Scientist: How does an antibody grip a site made largely of loops, where charged side chains sit among hydrophobic ones and exposed backbone needs hydrogen-bond partners? The target is a carboxypeptidase-like regulatory domain-containing protein from Aeoliella straminimaris.

Target sequence: MNRPGFSRLAFSMAAALLLSGCSTSDPMAVVTGVVTVGTTPVGPCSVQFHPVGGGRPIATTTEGEGSYQIALPPGTYNVVVRPSVHLPEGWKEGDPVPDPPVAVPKDYTQATTTKLQVKVEQPQDFTKDLQM

Starting antibody Fv: VH: QVQLQESGPGLVKPSQTLSLTCTVSGDSFNKYNWNWIRQPPGKGLEYIGYIYIDGSTNYNPSLKSRVTISRDTSKNQFSLKLSSVTAADTAVYYCASGTLKYWGQGTLVTVSS VL: DVVMTQTPLSLPVTLGQPASISCKSSQSLLSDKGYLFLNWFQQRPGQSPKRLISLGFTRDSGVPDRFSGSGSGTDFTLKISRVEAEDVGVYYCWQGLKAPRTFGQGTKLEIK

In silico complex, binder last:
């Protein structure tokens, strides 16, 4: 039992007390990291974790410095990164979605083409940086 | 920061026309579509309709025969008229910006004799 | 009309636990750029609705990072990673892609 939270040591979760003190409905790993294009952090972006075996994706956002945090059950996930956009207040049905101010390579914006993958083997917290 | 404020009578008699005005400040009125939404007490949100920047409108089909949304750009205002009201039209009425980013605080309109 | 169906309609949650709210649309809300024309709103007791998420997953400024949105063309989720007392209220999904614009029925989140 090594970690009460976001320590860099990524080995085990002791039931004894470092998880919020009560059982949860699903065993989870808290995954943290930084999303980059090359070495440049990207944000704000949506970061979506699509289960390889199917099921509903689980999502979080990066902060402006590219950091993210998400709770994931065990599984393998294809990771989609989409820049945050906002519709203009005069947007009318049929208008295009505006281009985002932050560029993300297009292959990473779709679950079928992304090369980012995260594998959660145990419900144990760890760090995973996502480089595009 | 866009601010919206609903105004108008809080009590309307059955068969009359409910008339509300939303006054907008904090940005250029002409950059926005504008929406009306209502919420009967203890119930969910019901979309009424909108007016687009070109003056065209779109209304909830269930209300379409009784609804008119209009605007006065010189006063930074847009308005809702709902004709032939009944007790079922008792609700909190909200005005909101085109993307529903900004909302008024809402005004209760009671339809009662 | 695009029908927006929320489940559950009532969601009691223990403080500090995760919560998920589902919304299903009768037609696809997916744009050609991969954005979902689906917004989430929170209405705290006695307050106006507040937009939390736009375009499926874009969190509005000032919304805590414990709120996240995701989904596919007709199936959408709002997740709260750790529920706090201030999260009590009714949550609505809404689509603005196709006229008439429509809300879901609402999901009432309560602390048990």
């Amino acid at each position: 039992m090594n970690r009460p939270g976001f320590s860099r040591l990524a080995f085990s979760m002791a039931a004894a007390l470092l998880l919020s003190g009560c059982s949860t409905s699903d065993p989870m790993a808290v995954v943290t990291g930084v999303v980059t294009v090359g070495t440049t952090p990207v944000g704000p972006c949506s970061v979506q974790f699509h289960p390889v075996g199917g099921g509903r994706p689980i999502a979080t956002t990066t902060e402006g410095e590219g950091s993210y945090q998400i709770a994931l059950p065990p599984g393998t996930y294809n990771v989609v990164v989409r820049p945050s956009v906002h519709l203009p207040e005069g947007w009318k049905e049929g208008d295009p979605v505006p281009d985002p101010p932050v560029a993300v390579p297009k292959d990473y914006t779709q679950a079928t083409t992304t090369k980012l993958q995260v594998k959660v083997e145990q419900p144990q917290d760890f760090t995973k940086d996502l480089q595009m | 920061q866009v601010q919206l404020q609903e105004s108008g009578p809080g009590l309307v008699k059955p068969s009359q026309t409910l008339s509300l005005t939303c006054t907008v400040s904090g940005d250029s009125f002409n950059k926005y579509n504008w929406n009306w939404i209502r919420q009967p007490p203890g119930k969910g949100l019901e979309y009424i309709g909108y007016i687009y920047i070109d003056g065209s409108t779109n209304y909830n089909p269930s209300l379409k025969s009784r609804v008119t949304i209009s605007r006065d750009t010189s006063k930074n205002q847009f308005s809702l008229k709902l004709s032939s009201v009944t007790a079922a039209d008792t609700a909190v009425y909200y005005c909101a910006s085109g993307t529903l980013k900004y909302w008024g605080q809402g005004t209760l309109v009671t339809v009662s004799s | 009309d695009v029908v927006m169906t929320q489940t559950p309609l009532s969601l009691p949650v223990t403080l500090g636990q995760p919560a998920s709210i589902s919304c299903k649309s009768s037609q696809s809300l997916l744009s050609d750029k991969g954005y979902l024309f689906l917004n989430w709103f929170q209405q705290r007791p006695g307050q106006s609705p507040k937009r939390l998420i736009s375009l499926g997953f874009t969190r509005d400024s000032g919304v805590p990072d414990r709120f996240s949105g995701s989904g596919s063309g007709t199936d959408f989720t709002l997740k709260i990673s750790r529920v706090e007392a201030e999260d009590v209220g009714v949550y609505y999904c809404w689509q603005g892609l196709k006229a008439p614009r429509t809300f879901g029925q609402g999901t009432k989140l309560e602390i048990k």

Colleague: All structures and effects here come from computed models and interface scores, not from experiments. Numbering is sequential along each chain, and residues without a heavy-chain or light-chain label belong to the target. Each variant is compared with the parent sequence, the best design up to that point.

Scientist: What happens with heavy-chain Y52->S and light-chain Y35->R?

Colleague: The first tyrosine, in CDR-H2, hydrogen-bonds to the G90 backbone and rests against K92. The second, in CDR-L1, bonds to the P83 backbone and touches V85 and V97. The variant is predicted to bind worse. Serine keeps only K92 and arginine only V97, suggesting that one or both rings supply useful reach and packing.

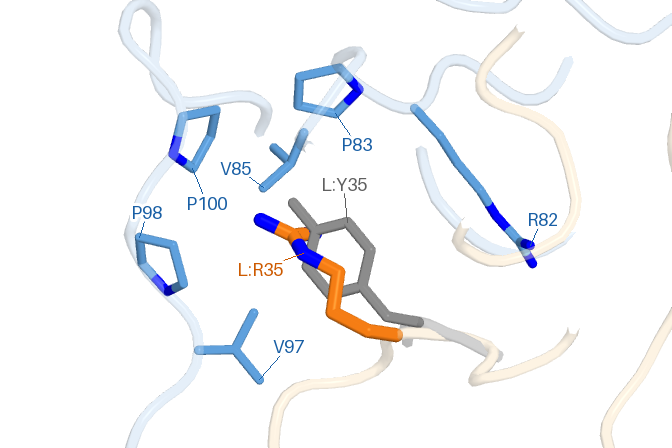
Light-chain Y35->R is shown near P83, V85 and V97, with the old side chain gray, the new one orange and target residues blue. The close-ups each come from a single predicted structure, whose polar contacts are dashed; the text counts only contacts that most of the models share.

Scientist: And heavy-chain Y32->K and S56->V with light-chain G96->S?

Colleague: Heavy-chain Y32 lies against E89, heavy-chain S56 grazes K92, and light-chain G96 skims W91 and E93. This combination is far inferior by the score. Lysine still meets E89, valine has no lasting contact, and the new serine adds nothing. Heavy-chain K31 and N33 lose their backbone bonds to G90 and E89, so CDR-H1 may be displaced.

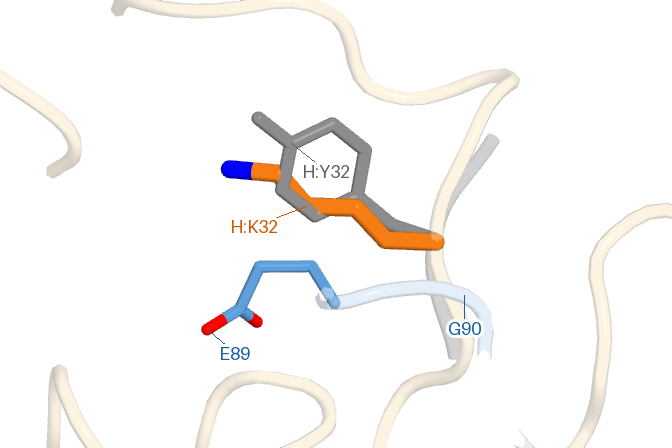
Heavy-chain Y32->K is shown beside target E89 and G90.

Scientist: What about heavy-chain T99->N with light-chain T58->V?

Colleague: The CDR-H3 threonine touches L87 and holds E89 through side-chain and backbone hydrogen bonds, while the CDR-L2 threonine contacts S84 and H86. By the model, this variant is less likely to bind. Both replacements only brush the target, and heavy-chain S97 and G98 also lose their bonds to E89. Releasing that carboxylate is a plausible cost.

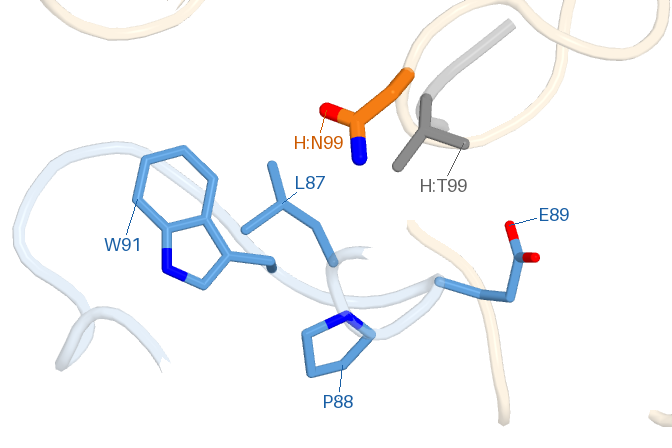
Heavy-chain T99->N appears with target L87, P88, E89 and W91.

Scientist: How do heavy-chain N33->F and Y52->L fare with light-chain L55->R?

Colleague: Heavy-chain N33 bonds to the backbones of E89 and W91, heavy-chain Y52 engages G90 and K92, and light-chain L55 sits against V85 and L87. Predicted binding is far worse. No reliable pose emerges, so contacts cannot explain it, though bulk at a polar site or charge against hydrophobic residues could contribute.

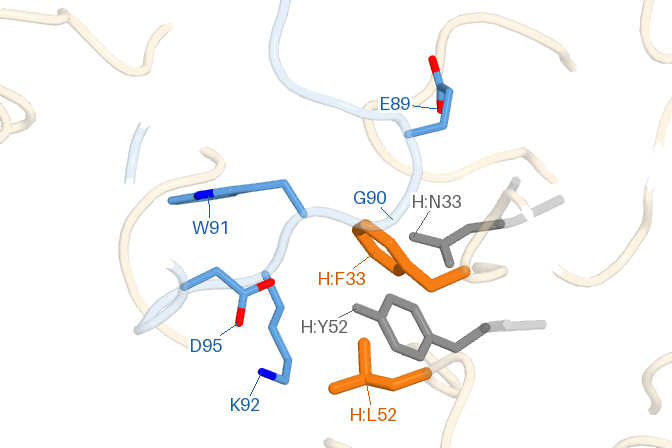
Heavy-chain N33->F and Y52->L are drawn with target E89, G90, W91 and K92.

Scientist: What does heavy-chain Y32->N do alone?

Colleague: It removes the ring lying against E89, and the result is inferior by the score. Asparagine still touches E89, but the flanking heavy-chain K31 and N33 lose their backbone bonds, just as in the lysine variant. The tyrosine probably helps hold CDR-H1 in position.

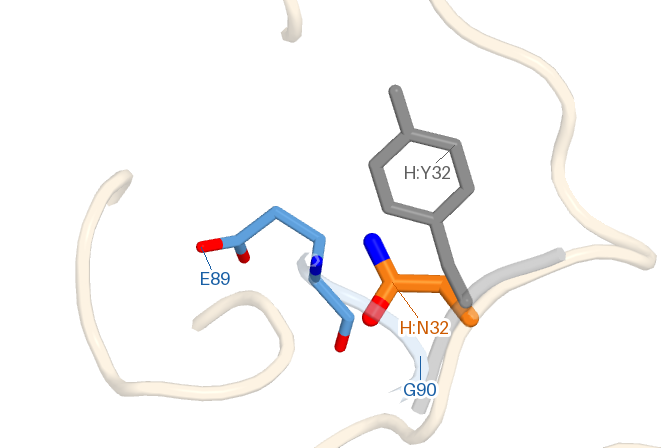
Heavy-chain Y32->N is shown next to target E89 and G90.

Scientist: Suppose the mutations are light-chain F57->Y, L97->F and R101->P?

Colleague: The original phenylalanine contacts S46 and R82, the leucine grazes W91 and E93, and the arginine forms a salt bridge with E93. The variant is about as likely to bind, by the model. Tyrosine keeps the same partners, the new phenylalanine skims E93, and proline gives up the bridge, which may therefore contribute little.

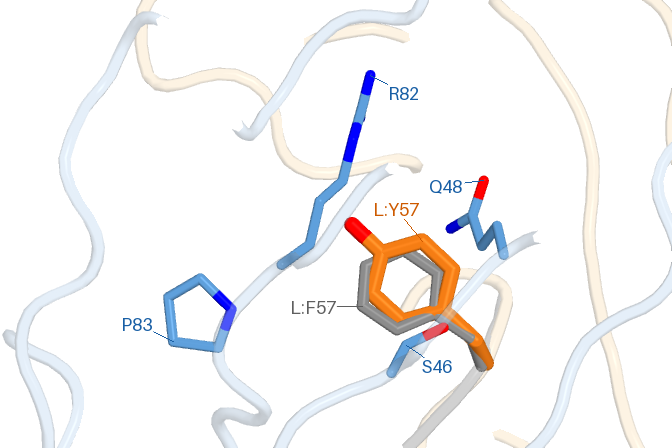
Light-chain F57->Y appears near target S46, Q48 and R82.

Scientist: And heavy-chain S97->K with light-chain S31->L?

Colleague: The first serine hydrogen-bonds to E89, and the second hardly reaches V97. This pair is predicted to bind worse. Leucine gains packing against W91 and V97, but lysine merely touches E89, and heavy-chain N33 and G98 lose their backbone bonds to it. Crowding around the glutamate may outweigh the added hydrophobic contact.

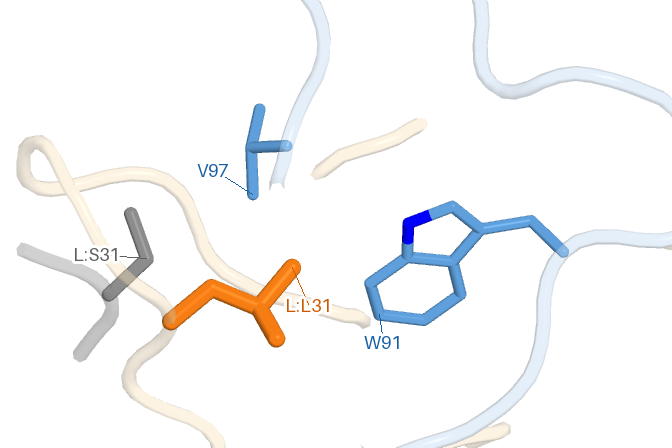
Light-chain S31->L is drawn beside target W91 and V97.

Scientist: What comes of light-chain G56->D?

Colleague: This CDR-L2 glycine has no persistent target contact. The variant is superior by the score and becomes the parent sequence. Aspartate forms a salt bridge with R82 and a backbone hydrogen bond to S46, while light-chain F57 shifts from those residues to A59. Giving the arginine a negative partner likely explains the gain.

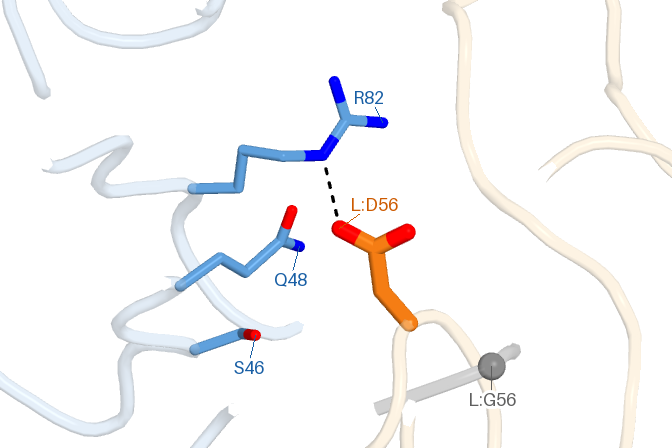
Light-chain G56->D is shown with target S46, Q48 and R82.

Scientist: On that background, what about light-chain T58->I?

Colleague: Threonine touches S84 and hydrogen-bonds to it. Predicted binding stays about the same, so the mutation is not kept. Isoleucine spreads across C45, S46, T61 and S84, and the wider packing perhaps just offsets the missing bond.

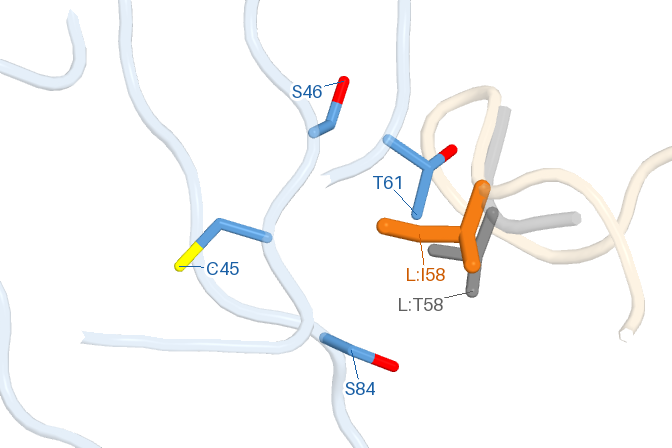
Light-chain T58->I appears among target C45, S46, T61 and S84.

Scientist: And light-chain G96->S by itself?

Colleague: This CDR-L3 glycine makes only glancing contact with W91 and E93. By the score, the variant is level with the parent sequence, which stays. Serine makes the same faint contacts, suggesting that the earlier three-mutation variant containing it suffers mainly from its heavy-chain changes.

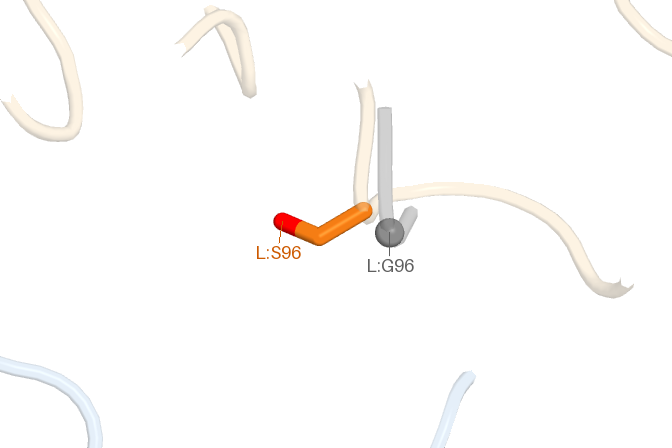
Light-chain G96->S is shown with no target residue close enough to draw.

Scientist: How does heavy-chain G98->R fare?

Colleague: Glycine offers E89 a backbone hydrogen bond from CDR-H3. With arginine, the design is less likely to bind, by the model. A salt bridge to E89 forms, but the backbone bond disappears, as does the bond from heavy-chain S97. Opposite charge seems a poor substitute for those closely placed donors.

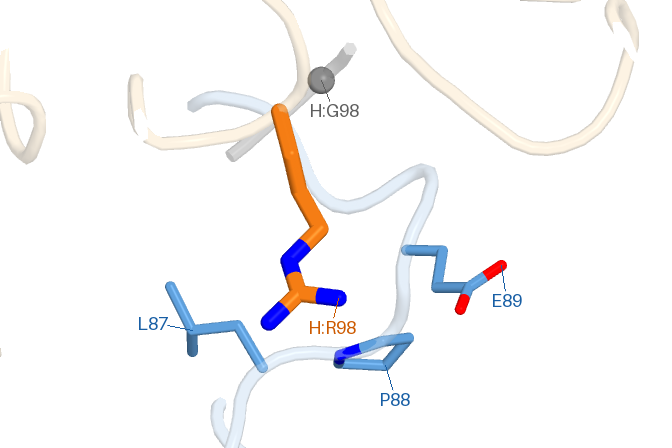
Heavy-chain G98->R is drawn near target L87, P88 and E89.

Scientist: What happens with light-chain R101->D?

Colleague: The arginine pairs with E93. The variant is predicted to bind about equally well and is not carried forward. Aspartate puts like charges close together, so the contacts do not explain this tolerance. Water may screen the interaction.

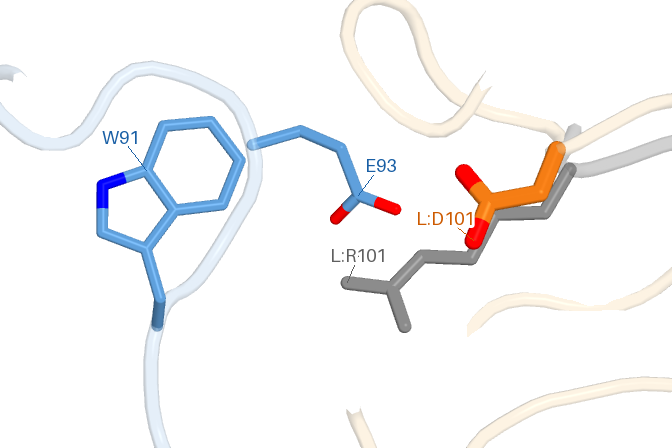
Light-chain R101->D appears beside target W91 and E93.

Scientist: What about heavy-chain S97->R and T99->Y?

Colleague: Both original residues hydrogen-bond to E89, and the threonine also touches L87. By the score, the variant is inferior. Arginine makes a salt bridge with E89 and tyrosine lies against L87 and W91, but heavy-chain N33 and G98 lose their backbone bonds to E89. Again, large side chains appear to disrupt the glutamate's pocket.

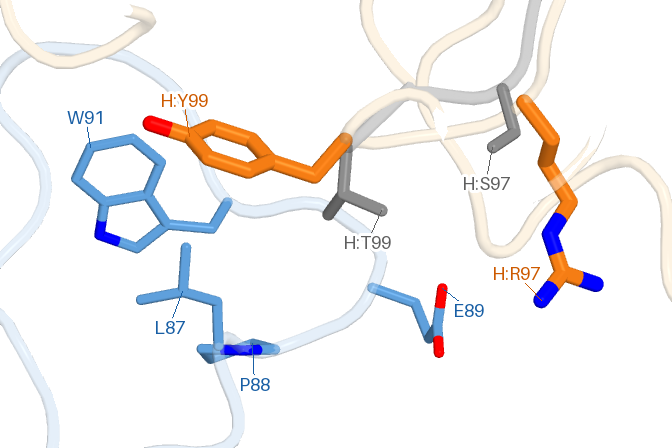
Heavy-chain T99->Y and S97->R are shown with target L87, E89 and W91.

Scientist: And light-chain L55->V?

Colleague: Leucine covers V85 and L87. The modelled likelihood of binding hardly changes, and the parent sequence stands. The shorter valine retains only L87, with some contacts shifting elsewhere. A smaller hydrophobic side chain apparently suffices.

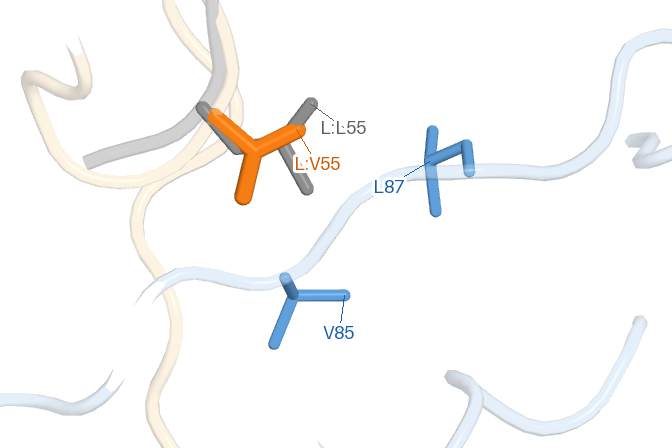
Light-chain L55->V is drawn next to target V85 and L87.

Scientist: What does light-chain G96->L do?

Colleague: The glycine only skims W91 and E93. This variant is predicted to bind better and becomes the parent sequence. Leucine reaches L87, and elsewhere heavy-chain S56 gains a hydrogen bond to K92. Leucine probably fills a hydrophobic gap that glycine and serine leave open.

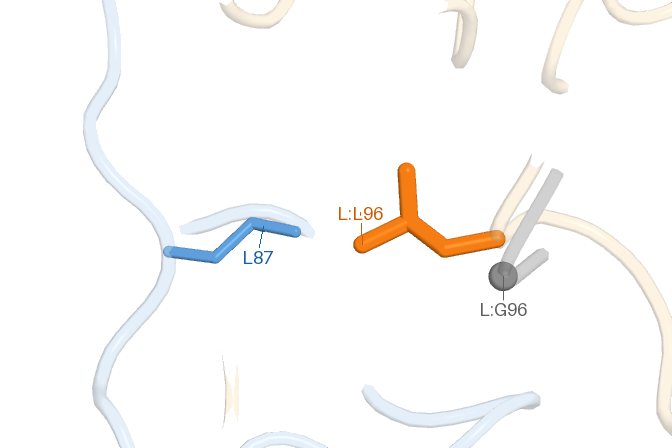
Light-chain G96->L is shown beside target L87.

Scientist: How about heavy-chain T99->N with light-chain T58->V and L96->I?

Colleague: Heavy-chain T99 holds E89 and touches L87, light-chain T58 bonds to S84, and light-chain L96 meets L87. By the model, the variant is more likely to bind, and all three mutations carry forward. Asparagine bonds to the L87 and P88 backbones while keeping its own backbone bond to E89, although heavy-chain S97 loses its bond there. Valine contacts P44, C45 and S84, and isoleucine reaches both L87 and W91. The first two mutations are inferior by the score in the starting design, so their effect seems to depend on light-chain D56, I96 or both.

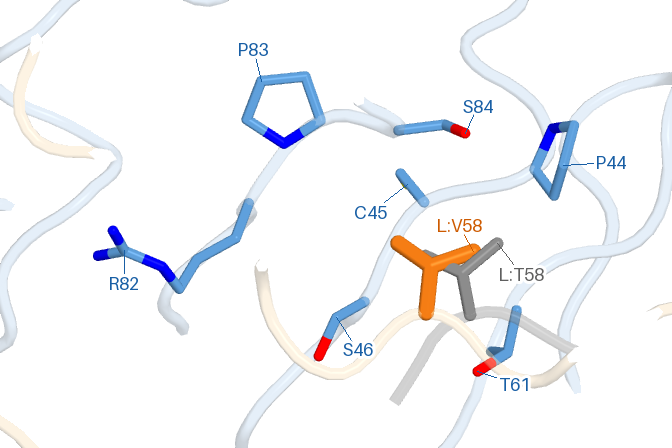
Light-chain T58->V appears near target P44, C45, S46 and S84.

Scientist: And heavy-chain N33->T with light-chain F57->L?

Colleague: Asparagine bonds to the E89 and W91 backbones and touches G90, while phenylalanine now rests against Q48 and R82. The pair is superior by the score and is kept. Threonine preserves those bonds and adds one to the G90 backbone, whereas leucine only brushes its target neighbours. Heavy-chain Y52 also trades a bond to E93 for one to D95. A closer fit around G90 may be responsible, but neither mutation is isolated.

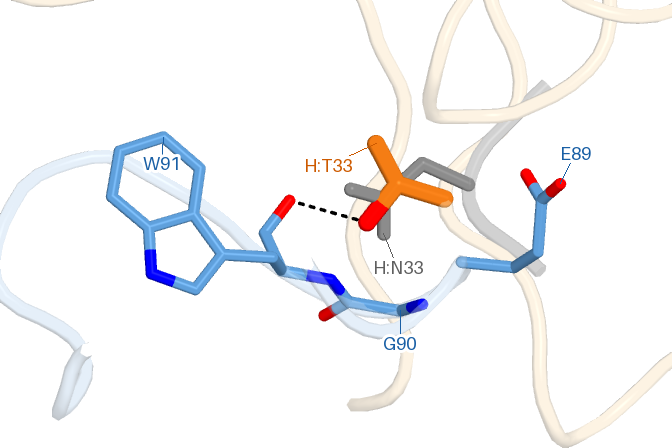
Heavy-chain N33->T is drawn with target E89, G90 and W91.

Scientist: Which design is best overall?

Colleague: The one carrying heavy-chain N33->T and T99->N with light-chain G56->D, F57->L, T58->V and G96->I. It is predicted to bind far better than the start, with a confidently modelled interface.

Its sequence: VH: QVQLQESGPGLVKPSQTLSLTCTVSGDSFNKYTWNWIRQPPGKGLEYIGYIYIDGSTNYNPSLKSRVTISRDTSKNQFSLKLSSVTAADTAVYYCASGNLKYWGQGTLVTVSS VL: DVVMTQTPLSLPVTLGQPASISCKSSQSLLSDKGYLFLNWFQQRPGQSPKRLISLDLVRDSGVPDRFSGSGSGTDFTLKISRVEAEDVGVYYCWQILKAPRTFGQGTKLEIK

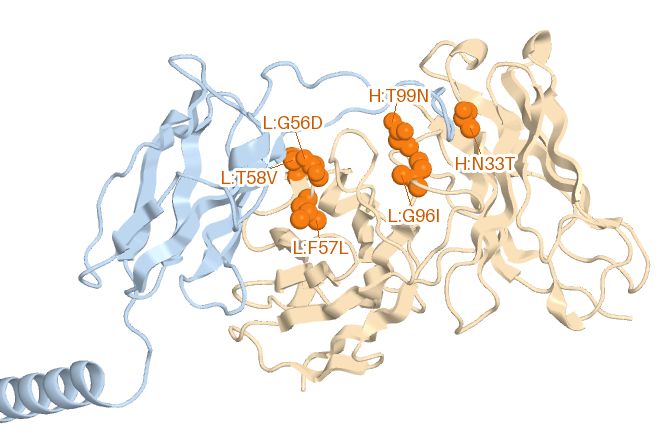
The final complex shows the target in pale blue and the binder in pale orange, with side chains that differ from the start as orange spheres.

Scientist: So what does this target want from a binder?

Colleague: The predictions favor a close hydrogen-bonding fit around E89, G90 and W91, much of it made by the backbones of heavy-chain K31, T33, G98 and N99. That suggests tyrosine at heavy-chain 32, compact polar residues at heavy-chain 33, 97 and 99, and glycine at heavy-chain 98. Heavy-chain Y50 and Y52 cover the adjoining K92, E93 and D95.

For V85, L87, W91 and V97, they favor aromatic and aliphatic partners: light-chain Y35 and F37, leucine or valine at light-chain 55, and leucine or isoleucine at light-chain 96. They also favor aspartate at light-chain 56 facing R82, whereas the salt bridge from light-chain R101 appears dispensable.

They disfavor replacing heavy-chain Y32 with a polar, nonaromatic residue, or removing heavy-chain Y52 and light-chain Y35 together. Most consistently, they argue against bulky side chains around E89, even positively charged ones that offer it a salt bridge.